# Fitting a helical minibinder to a MerR family regulator

The surface covered by this binder was a long, mostly helical stretch of a MerR family transcriptional regulator from Acetobacteraceae, rich in leucine and interspersed with polar and charged side chains. The 90-residue minibinder met it with its second and third helices and the loop between them.

Target sequence: MTDIQALSRSLGLAEAEIHRWVELRWLRPGGAPGGWVFQEMDVARVRLIVELRSLELDEEAMPVVLSLLDQLHATRRQLRLLQQAVEETAPEAVSARLRGLLAAED

Starting binder sequence: LLEVFERFAKELRELLPELEELYSPASEPEKKIVRLLIPIVDNTLYVIRAIESIENPKARKVLLERFEESLERNAEIVRVVLSWLRKANQ

The two are predicted to dock like this:
Amino acid sequence: MTDIQALSRSLGLAEAEIHRWVELRWLRPGGAPGGWVFQEMDVARVRLIVELRSLELDEEAMPVVLSLLDQLHATRRQLRLLQQAVEETAPEAVSARLRGLLAAED
Amino acid sequence: LLEVFERFAKELRELLPELEELYSPASEPEKKIVRLLIPIVDNTLYVIRAIESIENPKARKVLLERFEESLERNAEIVRVVLSWLRKANQ
Repeated sequence: MTDIQALSRSLGLAEAEIHRWVELRWLRPGGAPGGWVFQEMDVARVRLIVELRSLELDEEAMPVVLSLLDQLHATRRQLRLLQQAVEETAPEAVSARLRGLLAAED
Repeated sequence: LLEVFERFAKELRELLPELEELYSPASEPEKKIVRLLIPIVDNTLYVIRAIESIENPKARKVLLERFEESLERNAEIVRVVLSWLRKANQ
């Protein structure tokens, strides 16, 4: 976890730009205004935004692209529910395979 | 890399009607599993198609590389569970 000053230093980004991205809702850090907390997932999101901007992705497309990250995150919740249902119903070999696949993502 | 995702999308698209066919004769615990699989397939397909629609080829490549492991893992999970469901209904 990190604060805005540390994130700014580590990535070479102005704090004002990070602040703008939170206002645009491209970033949604934890914490309260004035004390945002950036987790590794938030840092990875910032790195992706920087890379896509360097490749000249239109700013109008950025929210759409970032929504794909949100869709994959939501899918992780569904995968955990699937894992629970499979453990209740399917043979252990199936359950073990799913556990391995889901653990690798962590 | 794009060819791999096109294969994933084709496979997943073909699975949706099969999941609907498996639903009707399935036991109640198996029906629950089918209900959980369908949105996983739909969401995975949505992401693949959205990335494919990005006209910026360099940005598309970065996104394909960034999401490759997650998309491949989702496809494999669907394959594993579906393989079991097919056998359970024979």

Binder helix 2 ran along the target from L68 to T89. Helix 3 began against target L48, E51, L52 and L55, crossed L69, L72 and L79, and reached the stretch from V86 to E105. All structures were generated by a model, and all outcomes were predicted by scoring those interfaces, not measured. Each mutant was made from the best design so far and compared with it.

## 1. P29K + L36V + R66P

The mutant P29K + L36V + R66P was predicted to bind far worse than the starting design. Binder K29 still met target T89, and V36 still met target L81 and L82. Proline, however, lacks a backbone amide hydrogen and may have distorted helix 3. Contacts with target L55, L68 and T75 were lost elsewhere, although no single change could be blamed.

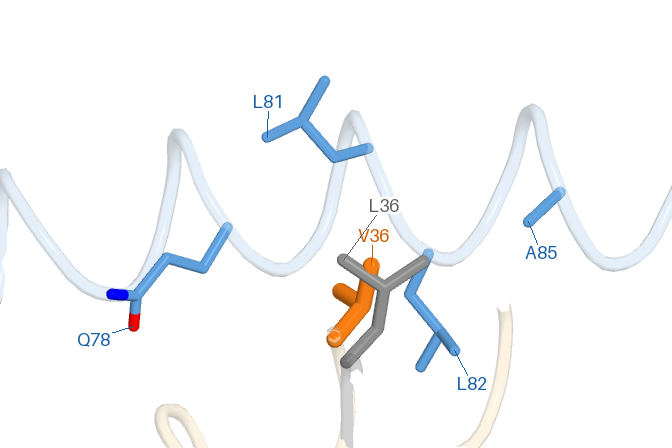
L36V beside target Q78, L81, L82 and A85, with the old side chain gray, the new one orange and target residues blue. The close-ups each come from a single predicted structure, whose polar contacts are dashed; the text goes by what most predictions agree on, which may be fewer bonds.

## 2. K58R + A59K + I77T

K58R + A59K + I77T gave a poorer predicted binder. Binder I77 had nestled among target L79, L101 and L102, which the smaller, polar threonine only grazed. K59 gained a hydrogen bond to the backbone of target E56, but binder N56 lost its bond to the backbone of target L55, and R58 scarcely reached that leucine. Lost packing plausibly outweighed the gain.

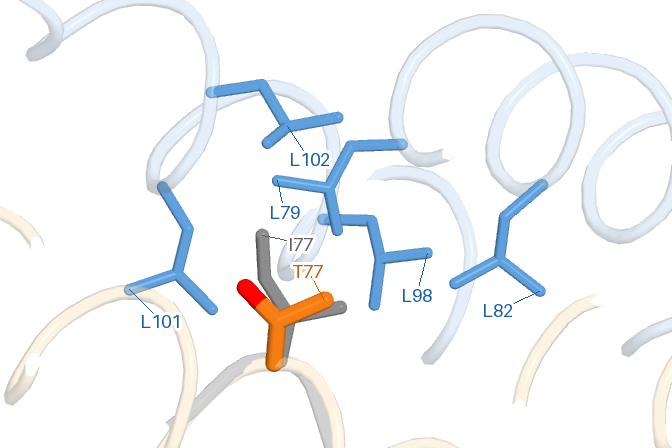
I77T among target L79, L82, L98, L101 and L102.

## 3. K32R + L36W

K32R + L36W was inferior by the score. Binder position 32 exchanged packing against target A85 for a salt bridge with E88, while tryptophan met the same target L81 and L82 as leucine had. The bulky ring may have fitted less well, or the salt bridge may have been a poor trade.

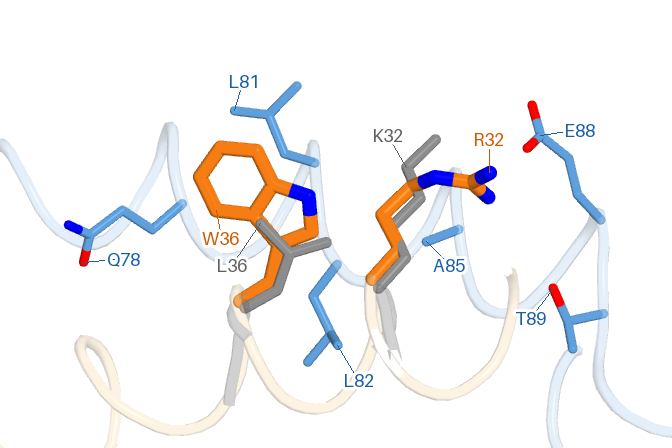
L36W and K32R near target L81, L82, A85 and E88.

## 4. L36A + S70D + I77L

L36A + S70D + I77L was a far poorer predicted binder. Alanine kept target L82 but lost L81. Otherwise the contacts explained little: binder D70 gained target L72 and a salt bridge with R76, and L77 traded target L101 for L82 and L98. A gap at position 36, altered shape at 77 and aspartate's low helix propensity were all possible costs.

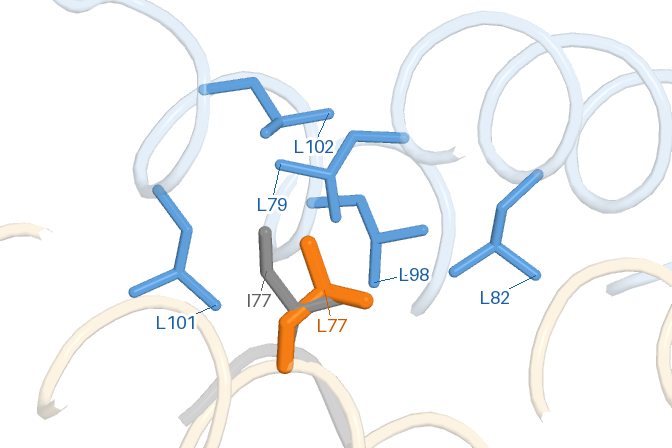
I77L among target L79, L82, L98, L101 and L102.

## 5. E6R + I48V + E52R

E6R + I48V + E52R left predicted binding about the same. None of these binder positions was in consistent contact with the target before or after, which probably explained why even two charge reversals mattered little. The starting design was retained.

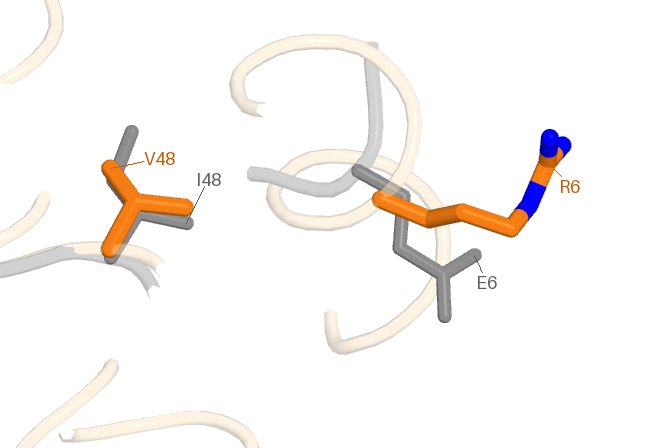
E6R and I48V, with no target residue near enough to be drawn.

## 6. A50T + R66K + S70E

A50T + R66K + S70E was predicted to bind better and became the best design so far. Binder R66 and S70 had only brushed the target. Now K66 lay against target L48 and formed a salt bridge with E51, while E70 lay against target L72 and paired with R76. Such side chains can offer methylene groups to a leucine and a charged tip to its neighbour.

Binder T50 added target V64 to its contact with L68, and nearby binder Y46 exchanged packing on target L68 for a hydrogen bond to S67. All three changes were carried forward, their separate contributions unresolved.

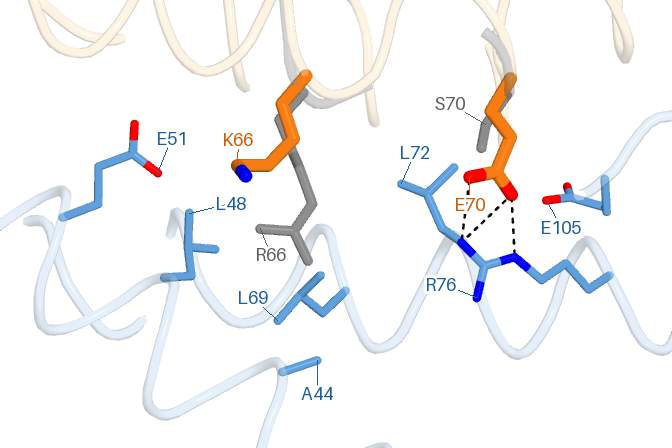
R66K and S70E with target L48, E51, L72 and R76.

## 7. L36I + F67I + W84I

By the score, L36I + F67I + W84I was far inferior. Binder W84 had spanned target T89, A90, P91 and V94, whereas isoleucine reached only V94. Binder F67 had covered target L69 and L72, and its replacement merely skimmed L72. Since I36 kept target L81 and L82, the loss of two broad aromatic surfaces was the likelier cause.

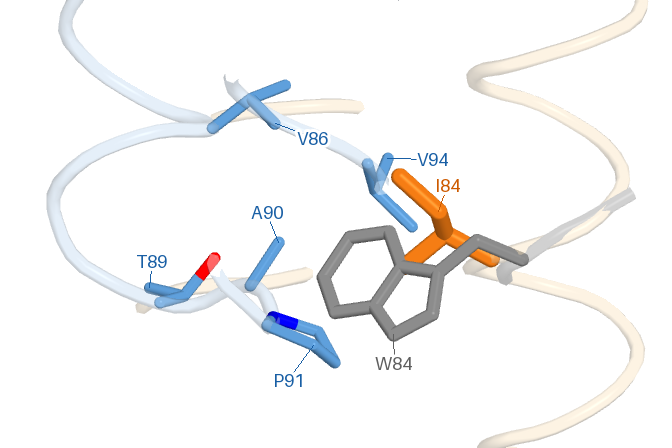
W84I beside target V86, T89, A90, P91 and V94.

## 8. I54H + R73V

I54H + R73V was predicted to bind worse. Valine still touched target L101 and E105 but could not reproduce arginine's salt bridge with E105. In the binder loop, histidine met target L57 instead of V65, and binder Y46 lost its hydrogen bond to target S67. Either change could have accounted for the decline.

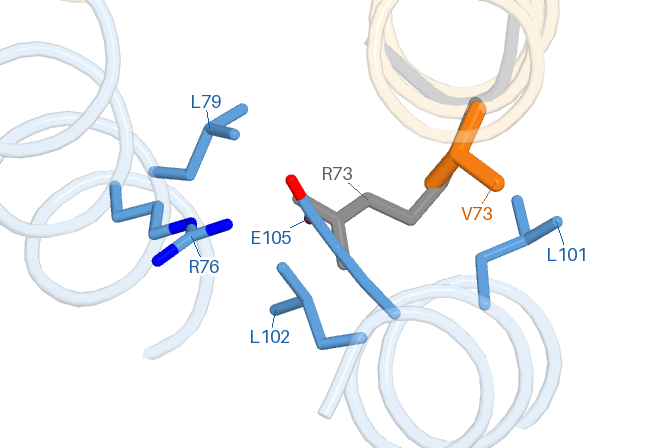
R73V near target L101, L102 and E105.

## 9. E30F + L63D

E30F + L63D produced a far poorer predicted binder. Binder L63 had rested among target L48, V65 and L68, while aspartate made only glancing contacts. Binder K66 and F67 also lost their packing against target L48 and L69, respectively. A charge in this nonpolar patch probably cost much more than F30 gained by settling against target T89.

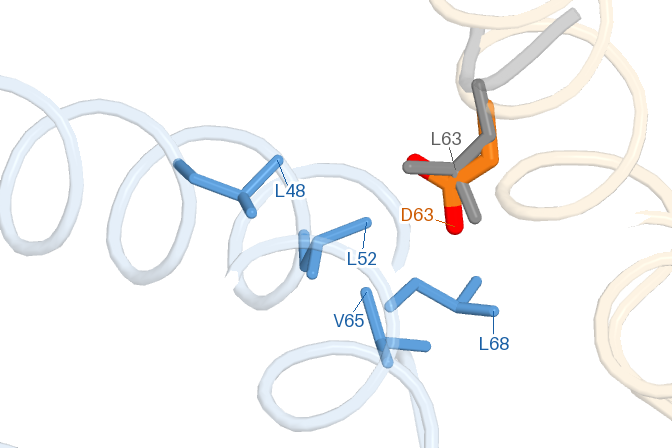
L63D among target L48, L52, V65 and L68.

## 10. P39K + S53A + I77V

P39K + S53A + I77V was comparable by the score and was not kept. Binder K39 leaned on target Q78, and position 53 stayed clear of the interface. Valine retained target L79 and L101 while giving up L98 and L102. Similar in size to the earlier threonine but wholly nonpolar, it appeared better suited to these leucines.

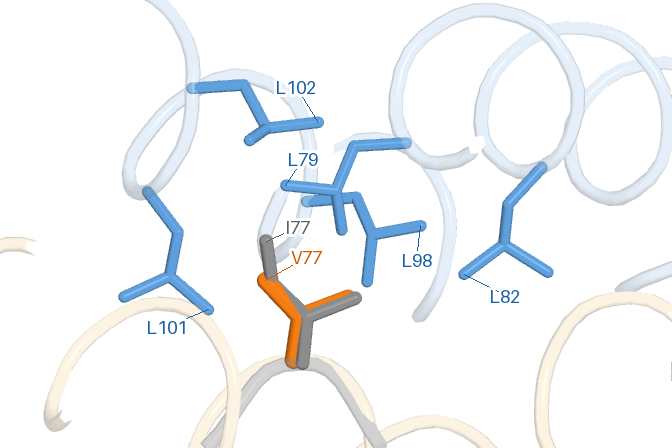
I77V facing target L79, L82, L98, L101 and L102.

## 11. K61E + V62H

K61E + V62H was superior by the score, and both changes were carried forward. Histidine preserved valine's packing against target E51 and L55 and added a hydrogen bond to E51, as a ring bearing polar nitrogens can. Binder N56 also gained a hydrogen bond to the backbone of target E56. Position 61 had no persistent target contact, so H62 was the likelier contributor, though it was not tested alone.

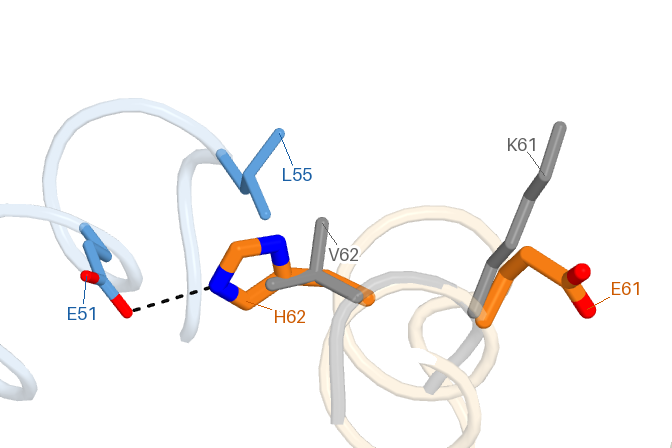
V62H and K61E with target E51 and L55.

## 12. A26V + N43A + Q90S

With A26V + N43A + Q90S, predicted binding was essentially unchanged. Binder positions 26 and 90 lay away from the target. Alanine removed the hydrogen bond from binder N43 to target T75, while binder I40 gained contact with that threonine. The bond was apparently either worth little or offset by the packing.

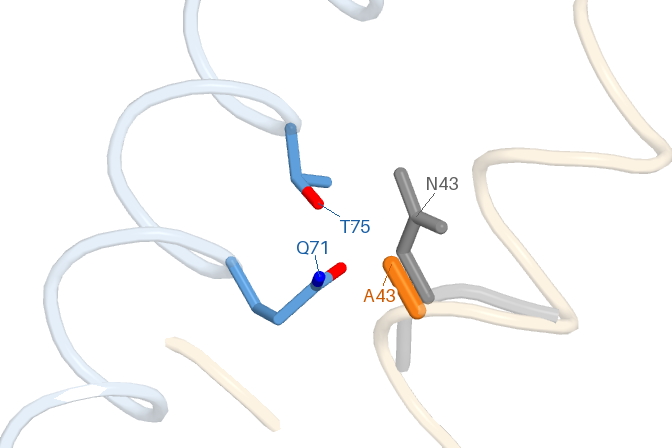
N43A beside target Q71 and T75.

## 13. N56L + F67Y + N74S

N56L + F67Y + N74S was predicted to bind about as well as the best design so far. Binder position 56 exchanged hydrogen bonds to the backbone of target L55 and E56 for packing against L57, and position 74 remained marginal. Tyrosine lost target L69 but held L72 more fully than isoleucine had, suggesting that an aromatic ring suited binder position 67.

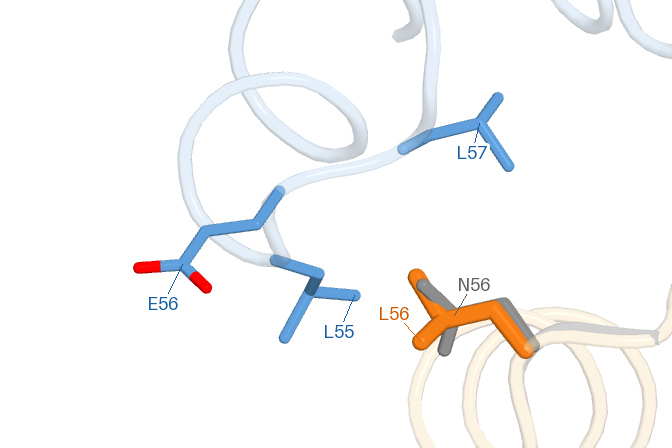
N56L beside target L55, E56 and L57.

## 14. L36I + V80Y

L36I + V80Y made a roughly equivalent predicted binder. Binder I36 kept target L81 and L82 and added Q78, while Y80 kept target R97 and exchanged L98 for V94. The apparent tolerance of L36I strengthened the inference that F67I, W84I or both had caused the large decline in mutant 7.

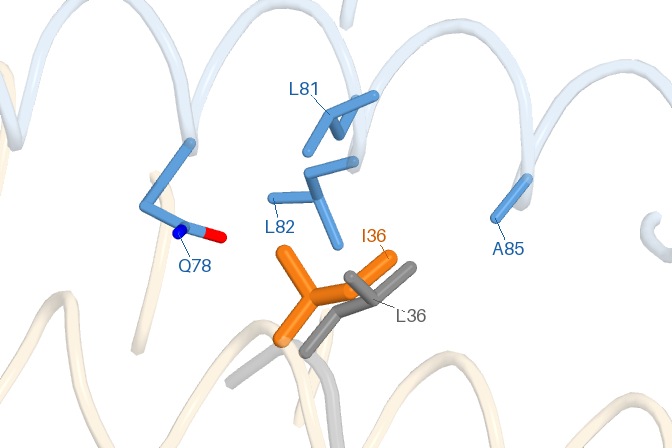
L36I near target Q78, L81, L82 and A85.

## 15. Y46H + V47H + H62K

The mutant Y46H + V47H + H62K was inferior by the score. Binder H46 hydrogen-bonded to target Q71 instead of S67, and H47 added bonds to target T75 and the backbone of Q71. However, K62 lost target E51, as did the salt bridge from binder K66. Those losses, or a polar ring pressed against target L68 and L72, may have outweighed the new bonds.

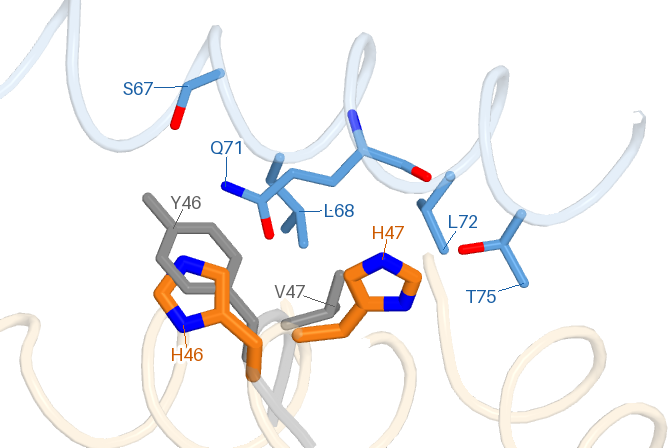
V47H and Y46H with target S67, L68, Q71, L72 and T75.

## 16. P39K + N89H

P39K + N89H made no clear difference to predicted binding. Lysine rested against target Q78 as proline had, and binder position 89 remained outside the interface. Together with mutant 10, this suggested that binder position 39 accepted either residue.

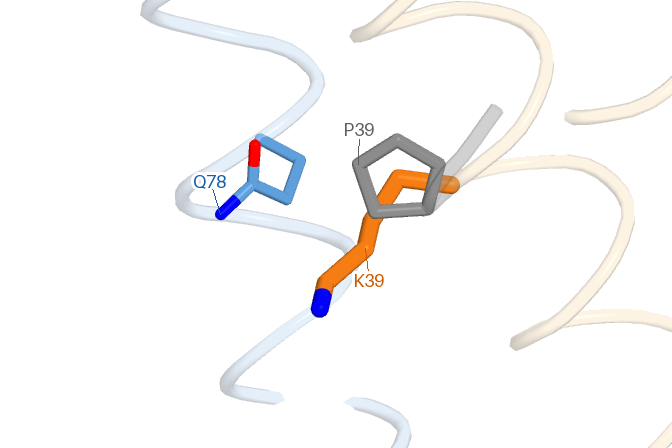
P39K beside target Q78.

## 17. N56Q + I77V

N56Q + I77V was about level by the score. Glutamine gave up asparagine's bonds to the target backbone but touched target L57 and hydrogen-bonded to D58. Valine again kept target L79 and L101, supporting the view that a slightly smaller nonpolar side chain sufficed there.

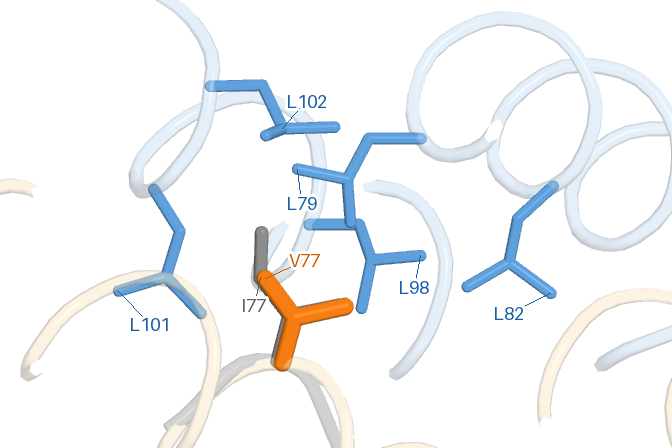
I77V among target L79, L82, L98, L101 and L102.

## 18. N43E + V80A + V81P

N43E + V80A + V81P was predicted to bind worse. Glutamate preserved the hydrogen bond to target T75 and added contact with Q71, so the cost more probably arose in helix 3. There binder A80 lost target L98, and P81 hardly reached target V86 and L98, which valine had covered. Proline may also have bent the helix.

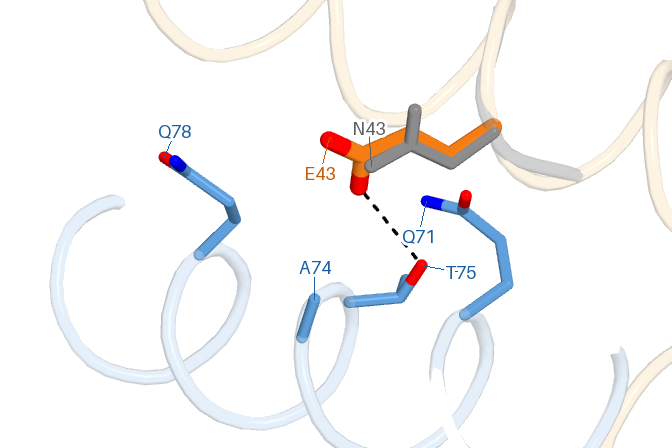
N43E near target Q71, A74, T75 and Q78.

## What this target wants from a binder

The best design overall was mutant 11, a better predicted binder than the start, with a confidently modelled interface. It carried A50T + K61E + V62H + R66K + S70E.

Final binder sequence: LLEVFERFAKELRELLPELEELYSPASEPEKKIVRLLIPIVDNTLYVIRTIESIENPKAREHLLEKFEEELERNAEIVRVVLSWLRKANQ

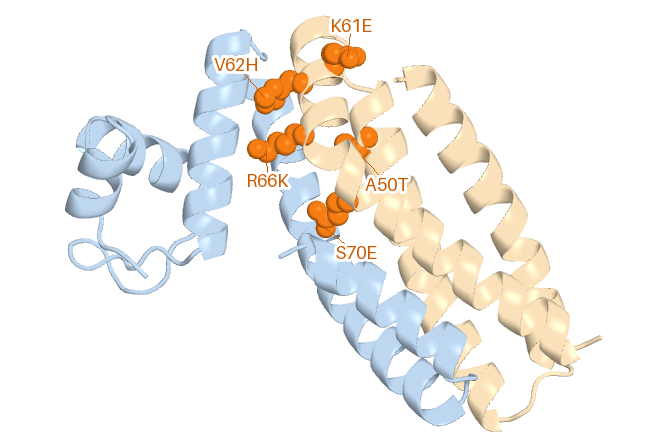
The final complex, with the target pale blue, the binder pale orange and side chains that differ from the start as orange spheres.

The predictions favored a nonpolar core against the target's leucines, although every assignment was inferred from combined changes. On the binder, this meant leucine or isoleucine at 36, leucine at 63, isoleucine or valine at 77, valines at 47 and 81, an aromatic ring at 67 and tryptophan at 84.

Around that core, they favored side chains that both packed and made a polar bond: binder H62 and K66 with target E51, binder E70 with target R76, and binder R73 with target E105. Threonine at binder position 50 accompanied one gain, while positions 39, 43 and 56 appeared permissive.

The predictions disfavored mutants that put proline in helix 3, placed polar or charged groups at binder positions 47, 63 or 77, removed the rings at 67 and 84, or greatly altered the size of residue 36. New salt bridges and hydrogen bonds did not rescue mutants that also disturbed the core.